# Fitting a minibinder to a terminase

On one helix of this terminase from Oscillospiraceae, a polar asparagine sits amid a run of greasy leucines. A binder has to accommodate both, along with the charged residues around them. Ours is a 65-residue minibinder with three helices. Nothing here has been tested at the bench: structures and binding effects alike are model predictions.

Target: MPKKTKQKILRDEIQQDLLDQLERNGTVGAYYTDMITDYMKLWDTKNRLIADIEARGVTVESVTQAGINIKRNDSVGDLLKTNAQMLKLLDSLGIRPAQTDGGGDVEM

Starting binder: SARARRRAYLRRFVEQYARLFNPGFEDFGEAAEFLLEELRRFGEEDSEFAREIRELLEEYYRERQ

In silico complex, binder last:
Amino acid sequence: MPKKTKQKILRDEIQQDLLDQLERNGTVGAYYTDMITDYMKLWDTKNRLIADIEARGVTVESVTQAGINIKRNDSVGDLLKTNAQMLKLLDSLGIRPAQTDGGGDVEM
Amino acid sequence: SARARRRAYLRRFVEQYARLFNPGFEDFGEAAEFLLEELRRFGEEDSEFAREIRELLEEYYRERQ
């Protein structure tokens, strides 16, 4: 069987959850659908960055005139930036931690 | 729900990130502390992301009392 992986199944679930939330909130328009598309592209990017770090490690060698230096794999910082952008998109879609006084056991 | 998924996603991300540096991370508290230090190194200690991780960590410690 071709690899329709746990990752692909999870991707479809995430996208559907976001679409369902928009429908529940009465939020309509291409603007919000484009945000979900952007979120899913960032999710794909996040997974590619994780795969790169798994393949090359968290540090890499850099050769300079002074010799061999060890530096962070750039994908590590990019991973953190990608995650931050994903959270900002969720906030714009109205999907954020509860921040109200009346949040009960989910006050944040 | 999307909110429950956001919380589960963050817990998984914390563990995923820490395990990229040390595959033997087993304790969420250790993983969260590690991620918070990384965010401090990147100047993100005051970010909403860092705040959410601290809140998850506080819940974790409270549960283990």
């Amino acid at each position: 069987m071709p690899k329709k992986t746990k990752q692909k199944i999870l991707r479809d679930e995430i996208q559907q959850d976001l679409l369902d939330q928009l429908e529940r909130n009465g939020t309509v328009g291409a603007y919000y659908t484009d945000m979900i598309t952007d979120y899913m592209k960032l999710w794909d990017t996040k997974n590619r960055l994780i795969a790169d770090i798994e393949a090359r490690g968290v540090t890499v060698e850099s050769v300079t005139q002074a010799g061999i230096n060890i530096k962070r794999n750039d994908s590590v910082g990019d991973l953190l930036k990608t995650n931050a952008q994903m959270l900002k998109l969720l906030d714009s879609l109205g999907i954020r931690p509860a921040q109200t006084d009346g949040g009960g056991d989910v006050e944040m | 729900s999307a909110r429950a998924r956001r919380r589960a996603y963050l817990r998984r991300f914390v563990e995923q990130y820490a395990r990229l540096f040390n595959p033997g991370f087993e304790d969420f508290g250790e993983a969260a502390e590690f991620l918070l230090e990384e965010l401090r190194r990147f100047g993100e200690e005051d970010s909403e992301f860092a705040r959410e991780i601290r809140e998850l960590l506080e819940e974790y410690y409270r549960e283990r009392q």

That asparagine is the target's N83. All mutations are in the binder, and each trial builds on the best design so far.

## Trial 1: A2S+Y9L+E52D

On helix 1, A2 touches target Q21 and I95, while Y9 meets target K46 and hydrogen-bonds to N83. On helix 3, E52 rests against target P97. Where does this variant land relative to the starting design?

Prediction: Far below it. The model cannot place the binder reliably. Leucine cannot make tyrosine's hydrogen bond, but any of these mutations could be responsible.

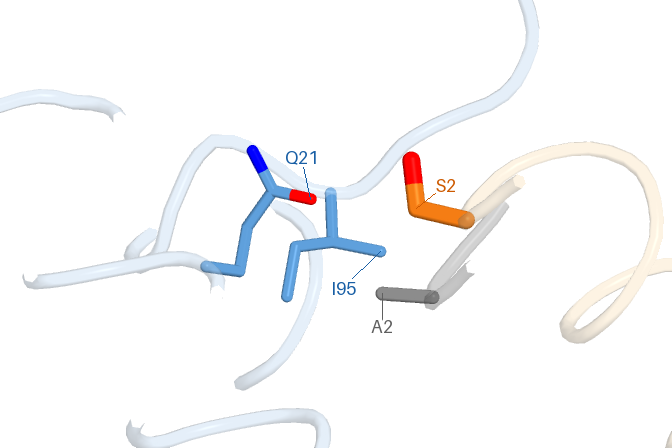
A2S near target Q21 and I95, overlaid on the earlier pose, with old side chains gray, new ones orange and target residues blue. The close-ups each come from a single predicted structure, whose polar contacts are dashed; a bond that most other predictions lack is treated as absent in the text.

## Trial 2: A2S+R5L

A2 again becomes serine. Nearby R5 forms salt bridges with target E13 and D17 and touches I14. Which binds more strongly, the variant or the starting design?

Prediction: The variant appears stronger, so both mutations carry forward. The pose shifts, S2 gains a backbone hydrogen bond with target Q21, and L5 settles against target Q21 and I95. This snug fit may outweigh the lost salt bridges, though neither mutation can claim sole credit.

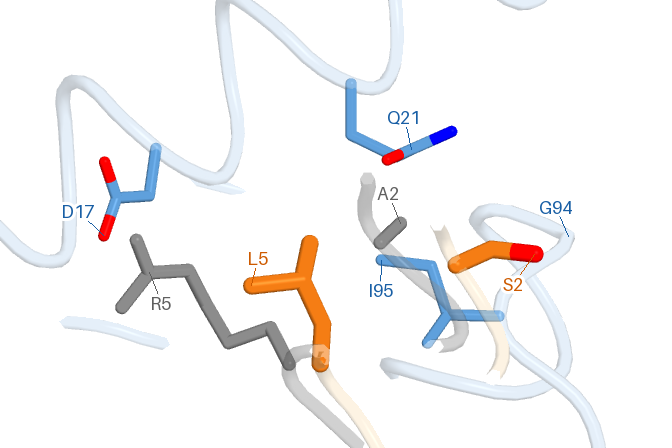
A2S and R5L with target D17, Q21, G94 and I95, the old binder overlaid on the new pose.

## Trial 3: F13M+E38Q

F13, midway along helix 1, nestles among target K46, L79, L80 and N83. E38, on helix 2, pairs with target R72. Do these mutations strengthen the binder's hold?

Prediction: No, modelled binding gets much weaker, and no dependable pose emerges. Trading a flat ring for a flexible chain could hurt, as could neutralizing the salt bridge.

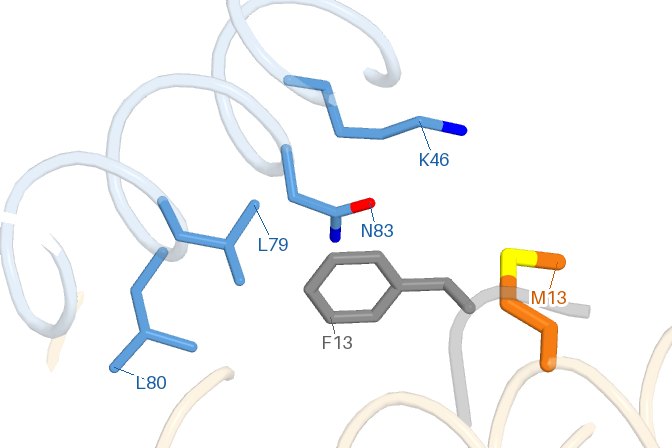
F13M among target K46, L79, L80 and N83.

## Trial 4: S2G+R6W+F21Y

S2 hydrogen-bonds to target Q21. R6 pairs with target D91 and hydrogen-bonds to the I95 backbone. F21, ending helix 1, contacts target V58, R72 and V76. Where does the variant rank against the best design so far?

Prediction: Far lower. G2 only grazes the target, W6 lies against target L87, L90, R96 and P97 without arginine's polar bonds, and Y21 keeps only target V58. Losses at both ends of the helix probably add up.

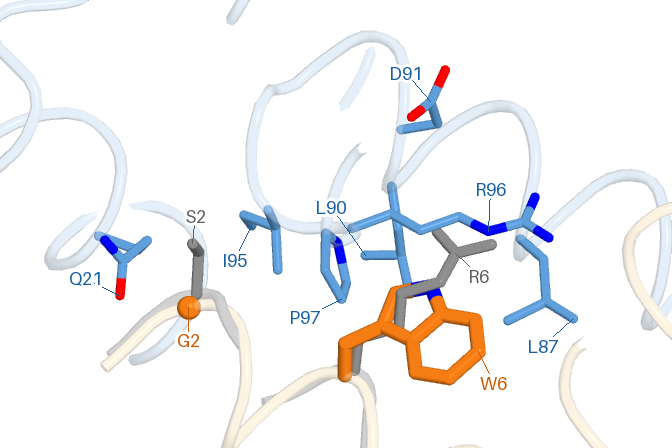
R6W and S2G with target Q21, L87, D91 and the I95–P97 loop.

## Trial 5: F42N+E52H

F42, on helix 2, covers target G77 and L80, and E52 touches target P97. Which binds more tightly, this variant or the best design so far?

Prediction: The existing design, by a wide margin. N42 scarcely reaches target L80, and H52 leaves P97 to brush D91. A small polar amide is probably poor cover for the surface beside a glycine.

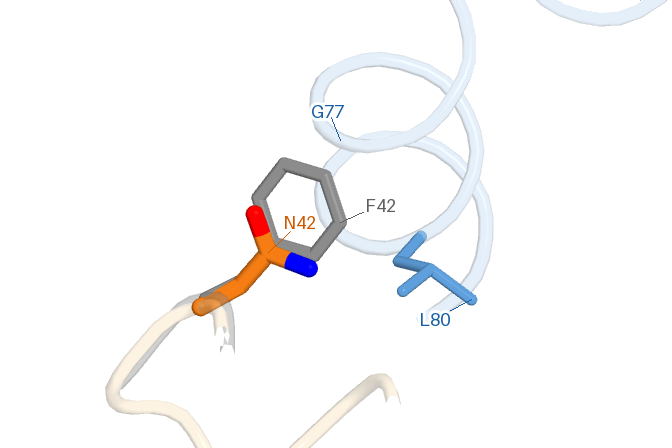
F42N beside target G77 and L80, the old binder overlaid on the new pose.

## Trial 6: R3Y+E38Y+F49Y

R3 touches target A98, E38 pairs with target R72, and F49, on helix 3, leans on target L87. Do tyrosines here improve the grip?

Prediction: No, computed binding drops sharply. In a shifted pose, Y49 hydrogen-bonds to target N83 and the L80 and A84 backbones. However, Y3 loses steady contact, Y38 swaps its salt bridge for contact with target V76, and R6 lets go of target I95. The new bonds apparently cannot compensate.

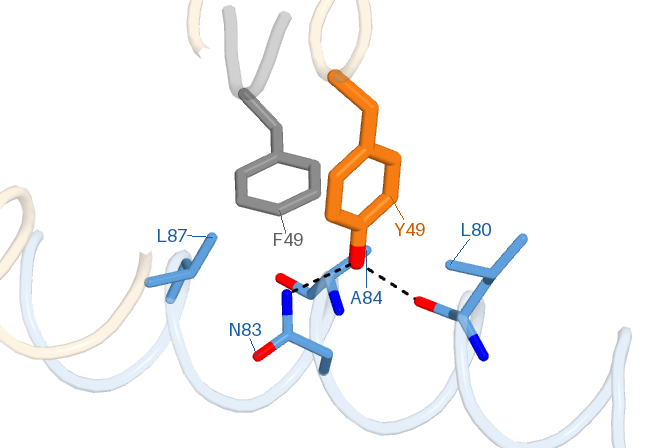
F49Y with target L80, N83, A84 and L87.

## Trial 7: R3Y+F13D

R3 sits by target A98, and F13 lies against target K46, L79, L80 and N83. Where does this pair land relative to the best design so far?

Prediction: Far beneath it. Y3 touches target P97 and A98, while D13 forms a salt bridge with target K46 but abandons the leucines. The pose shifts and R6 loses target D91. A charge pair seems a poor substitute for hydrophobic cover here.

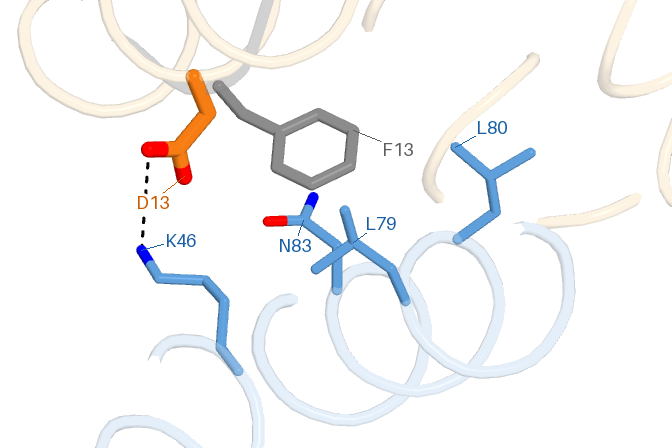
F13D among target K46, L79, L80 and N83.

## Trial 8: F21V+A31Q

F21 spans target V58, R72 and V76, whereas A31, on helix 2, has no lasting target contact. Is the variant or the best design so far the stronger binder?

Prediction: The existing design looks stronger. Q31 stays clear of the target, and V21 retains only target V58. Valine is hydrophobic but probably too short to span the patch.

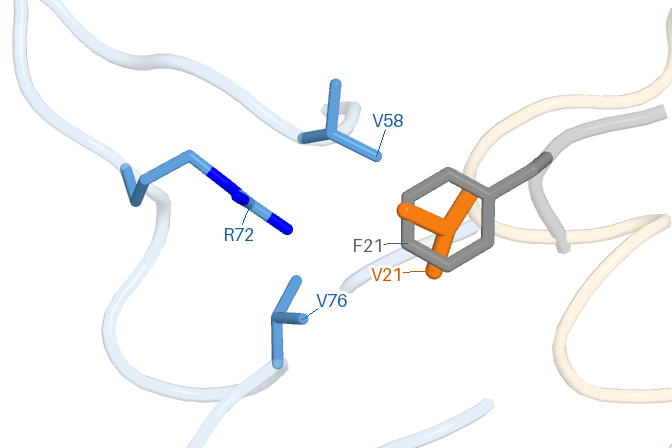
F21V with target V58, R72 and V76.

## Trial 9: E38M+E48D+E52G

E38 pairs with target R72. On helix 3, E48 and E52 touch target P97, with E48 close to the similarly charged D91. Does changing these glutamates tighten binding?

Prediction: No, it is expected to weaken greatly, and the binder's placement becomes uncertain. Methionine cannot form a salt bridge, and glycine may loosen helix 3.

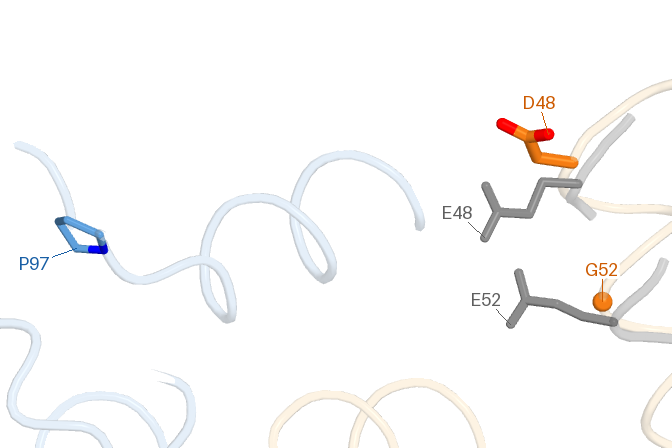
E48D and E52G near target P97.

## Trial 10: S2A+F21V

S2 contacts target Q21 and I95, and F21 contacts target V58, R72 and V76. Where does this variant fall against the best design so far?

Prediction: Far behind. V21 again reaches only target V58, and A2 keeps target I95 but loses Q21. The drop is larger than in trial 8, hinting that serine helps, although that trial also carried A31Q.

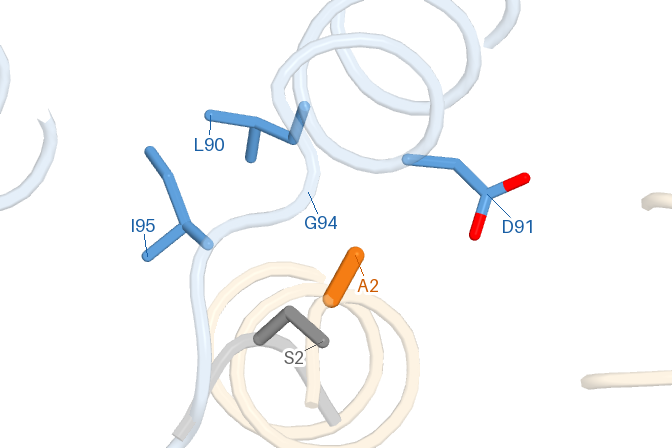
S2A near target L90, D91, G94 and I95, the old binder overlaid on the new pose.

## Trial 11: E38M+E48Y+E52W

E38 is again the partner of target R72, while E48 and E52 flank target P97. Which holds on better, the variant or the best design so far?

Prediction: The existing design, by far. The model finds no convincing arrangement for the variant. Aromatic rings often stack well on proline, but any such benefit fails to rescue this combination.

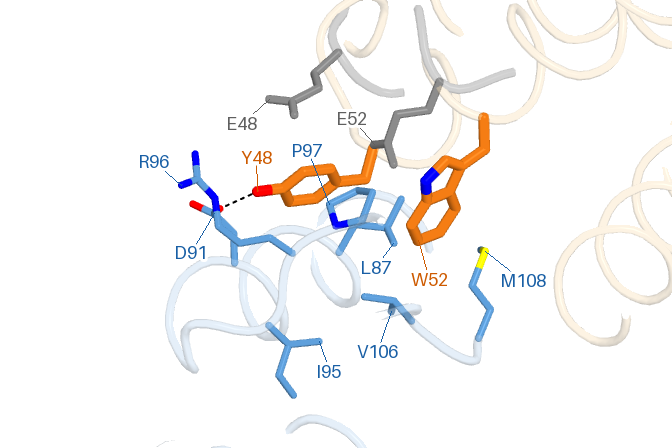
E52W and E48Y with target L87, D91, I95–P97, V106 and M108.

## Trial 12: E38D+E52N

E38, paired with target R72, gets shorter but keeps its charge. E52, beside target P97, becomes shorter and neutral. Does this strengthen the interaction?

Prediction: No, modelled binding is far weaker, with no trustworthy pose. Aspartate may lack the reach for target R72, or the damage may come from position 52.

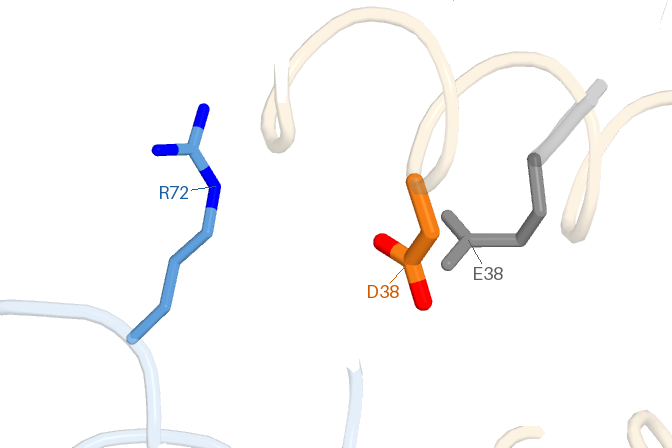
E38D beside target R72.

## Trial 13: Y9E+R12L+F13S

Y9 touches target Y39, M86 and L87 and hydrogen-bonds to N83. R12 makes no steady contact, and F13 covers target L79 and L80. Where does the variant stand against the best design so far?

Prediction: Far lower, and its position on the target is unresolved. Removing both rings probably strips helix 1 of much of its hydrophobic face.

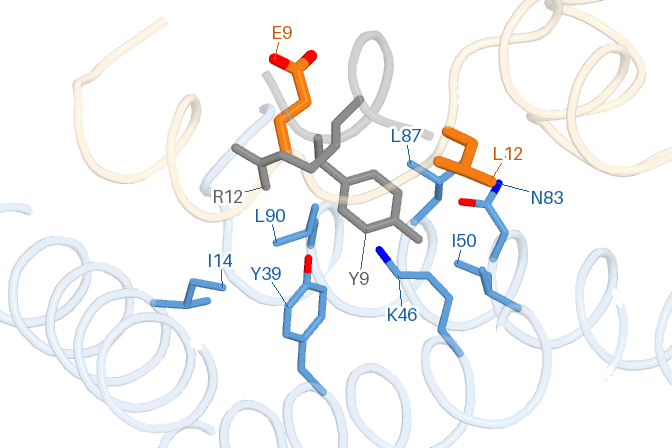
Y9E and R12L with target I14, Y39, K46, I50, N83, L87 and L90.

## Trial 14: A8R+Q16E+F49E

On helix 1, A8 has no regular target contact and Q16 skims target K46 and I50. F49 leans on target L87. Which binds more strongly, the variant or the best design so far?

Prediction: The variant appears stronger, and all three mutations carry forward. R8 forms a salt bridge with target D17, and E16 with target K46. E49 keeps target L87 and hydrogen-bonds to N83, which Y9 releases. The likely benefit is charge pairing that leaves F13 and F21 in place, though individual contributions are unknown.

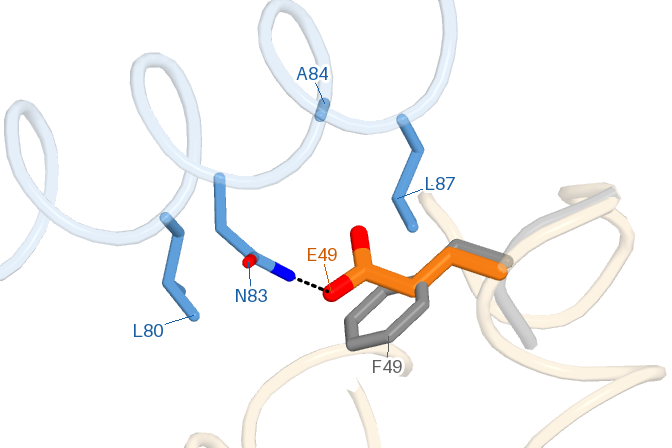
F49E with target L80, N83, A84 and L87.

## Trial 15: L39H+E52R

L39, on helix 2, only brushes target L80, and E52 rests against target P97. Do these mutations firm up the hold?

Prediction: No, computed binding falls steeply, and the model settles on no pose. The modest original contacts do not explain this. L39 might help hold the binder's own helices together.

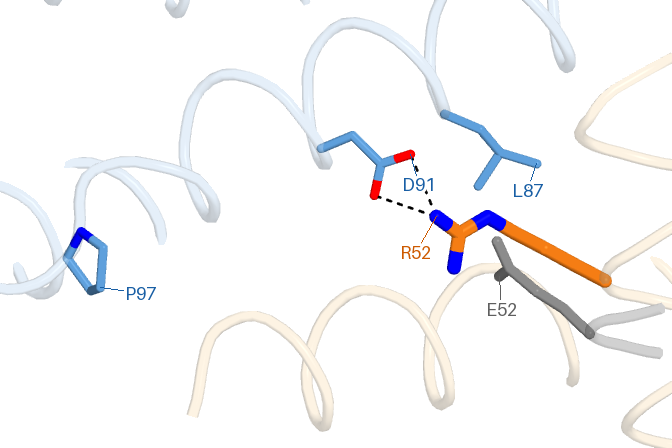
E52R near target L87, D91 and P97.

## Trial 16: L39V+E52Y

This time L39, at the edge of target L80, stays hydrophobic, and E52, by target P97, becomes aromatic. Where does the variant land relative to the best design so far?

Prediction: Far below, again without a reliable pose. Valine favors helices less than leucine does, but its effect cannot be separated from that of E52Y.

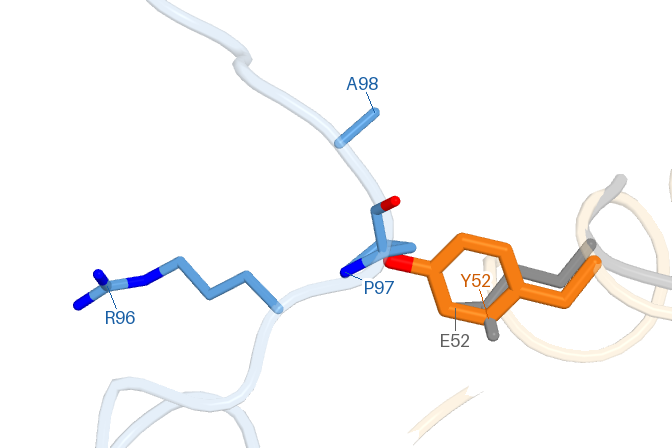
E52Y near target R96, P97 and A98, overlaid on the earlier pose.

## The final design

The best design overall comes from trial 14 and carries A2S+R5L+A8R+Q16E+F49E. It is predicted to bind far better than the start, and the model is confident in its interface.

Final binder: SSRALRRRYLRRFVEEYARLFNPGFEDFGEAAEFLLEELRRFGEEDSEEAREIRELLEEYYRERQ

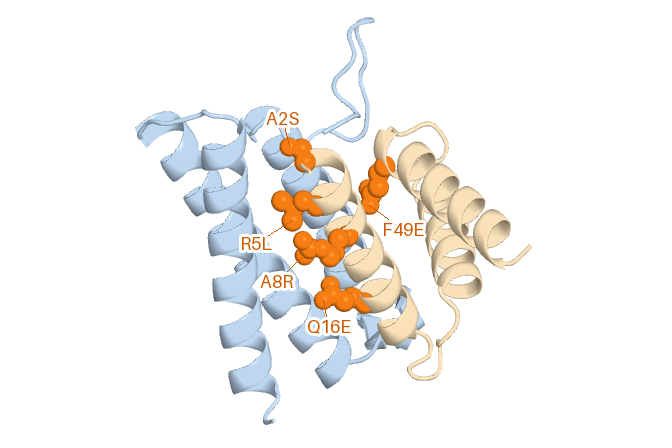
The final complex, with the target pale blue, the binder pale orange and the mutated side chains as orange spheres.

## What this target wants

The predictions favor a hydrophobic center. Binder F13, Y17 and F42 cover target L80 and its neighbors, L20 meets target I50 and I53, and F21 spans target V58, R72 and V76. At the start of helix 1, they favor a small polar S2 and a hydrophobic L5 by target Q21, with aromatic Y9 against target I14 and Y39.

Around that center, they favor complementary polar groups: binder R6 with target D91, R8 with target D17, E16 with target K46, E38 with target R72, and E49 with target N83.

They argue against replacing the rings at binder positions 9, 13, 21 and 42 with smaller or more polar side chains. Every variant that changes E38 or E52 also ranks far lower, even though E52's contact with target P97 does little to explain why. No mutation was tried alone, so these preferences remain inferences from combinations.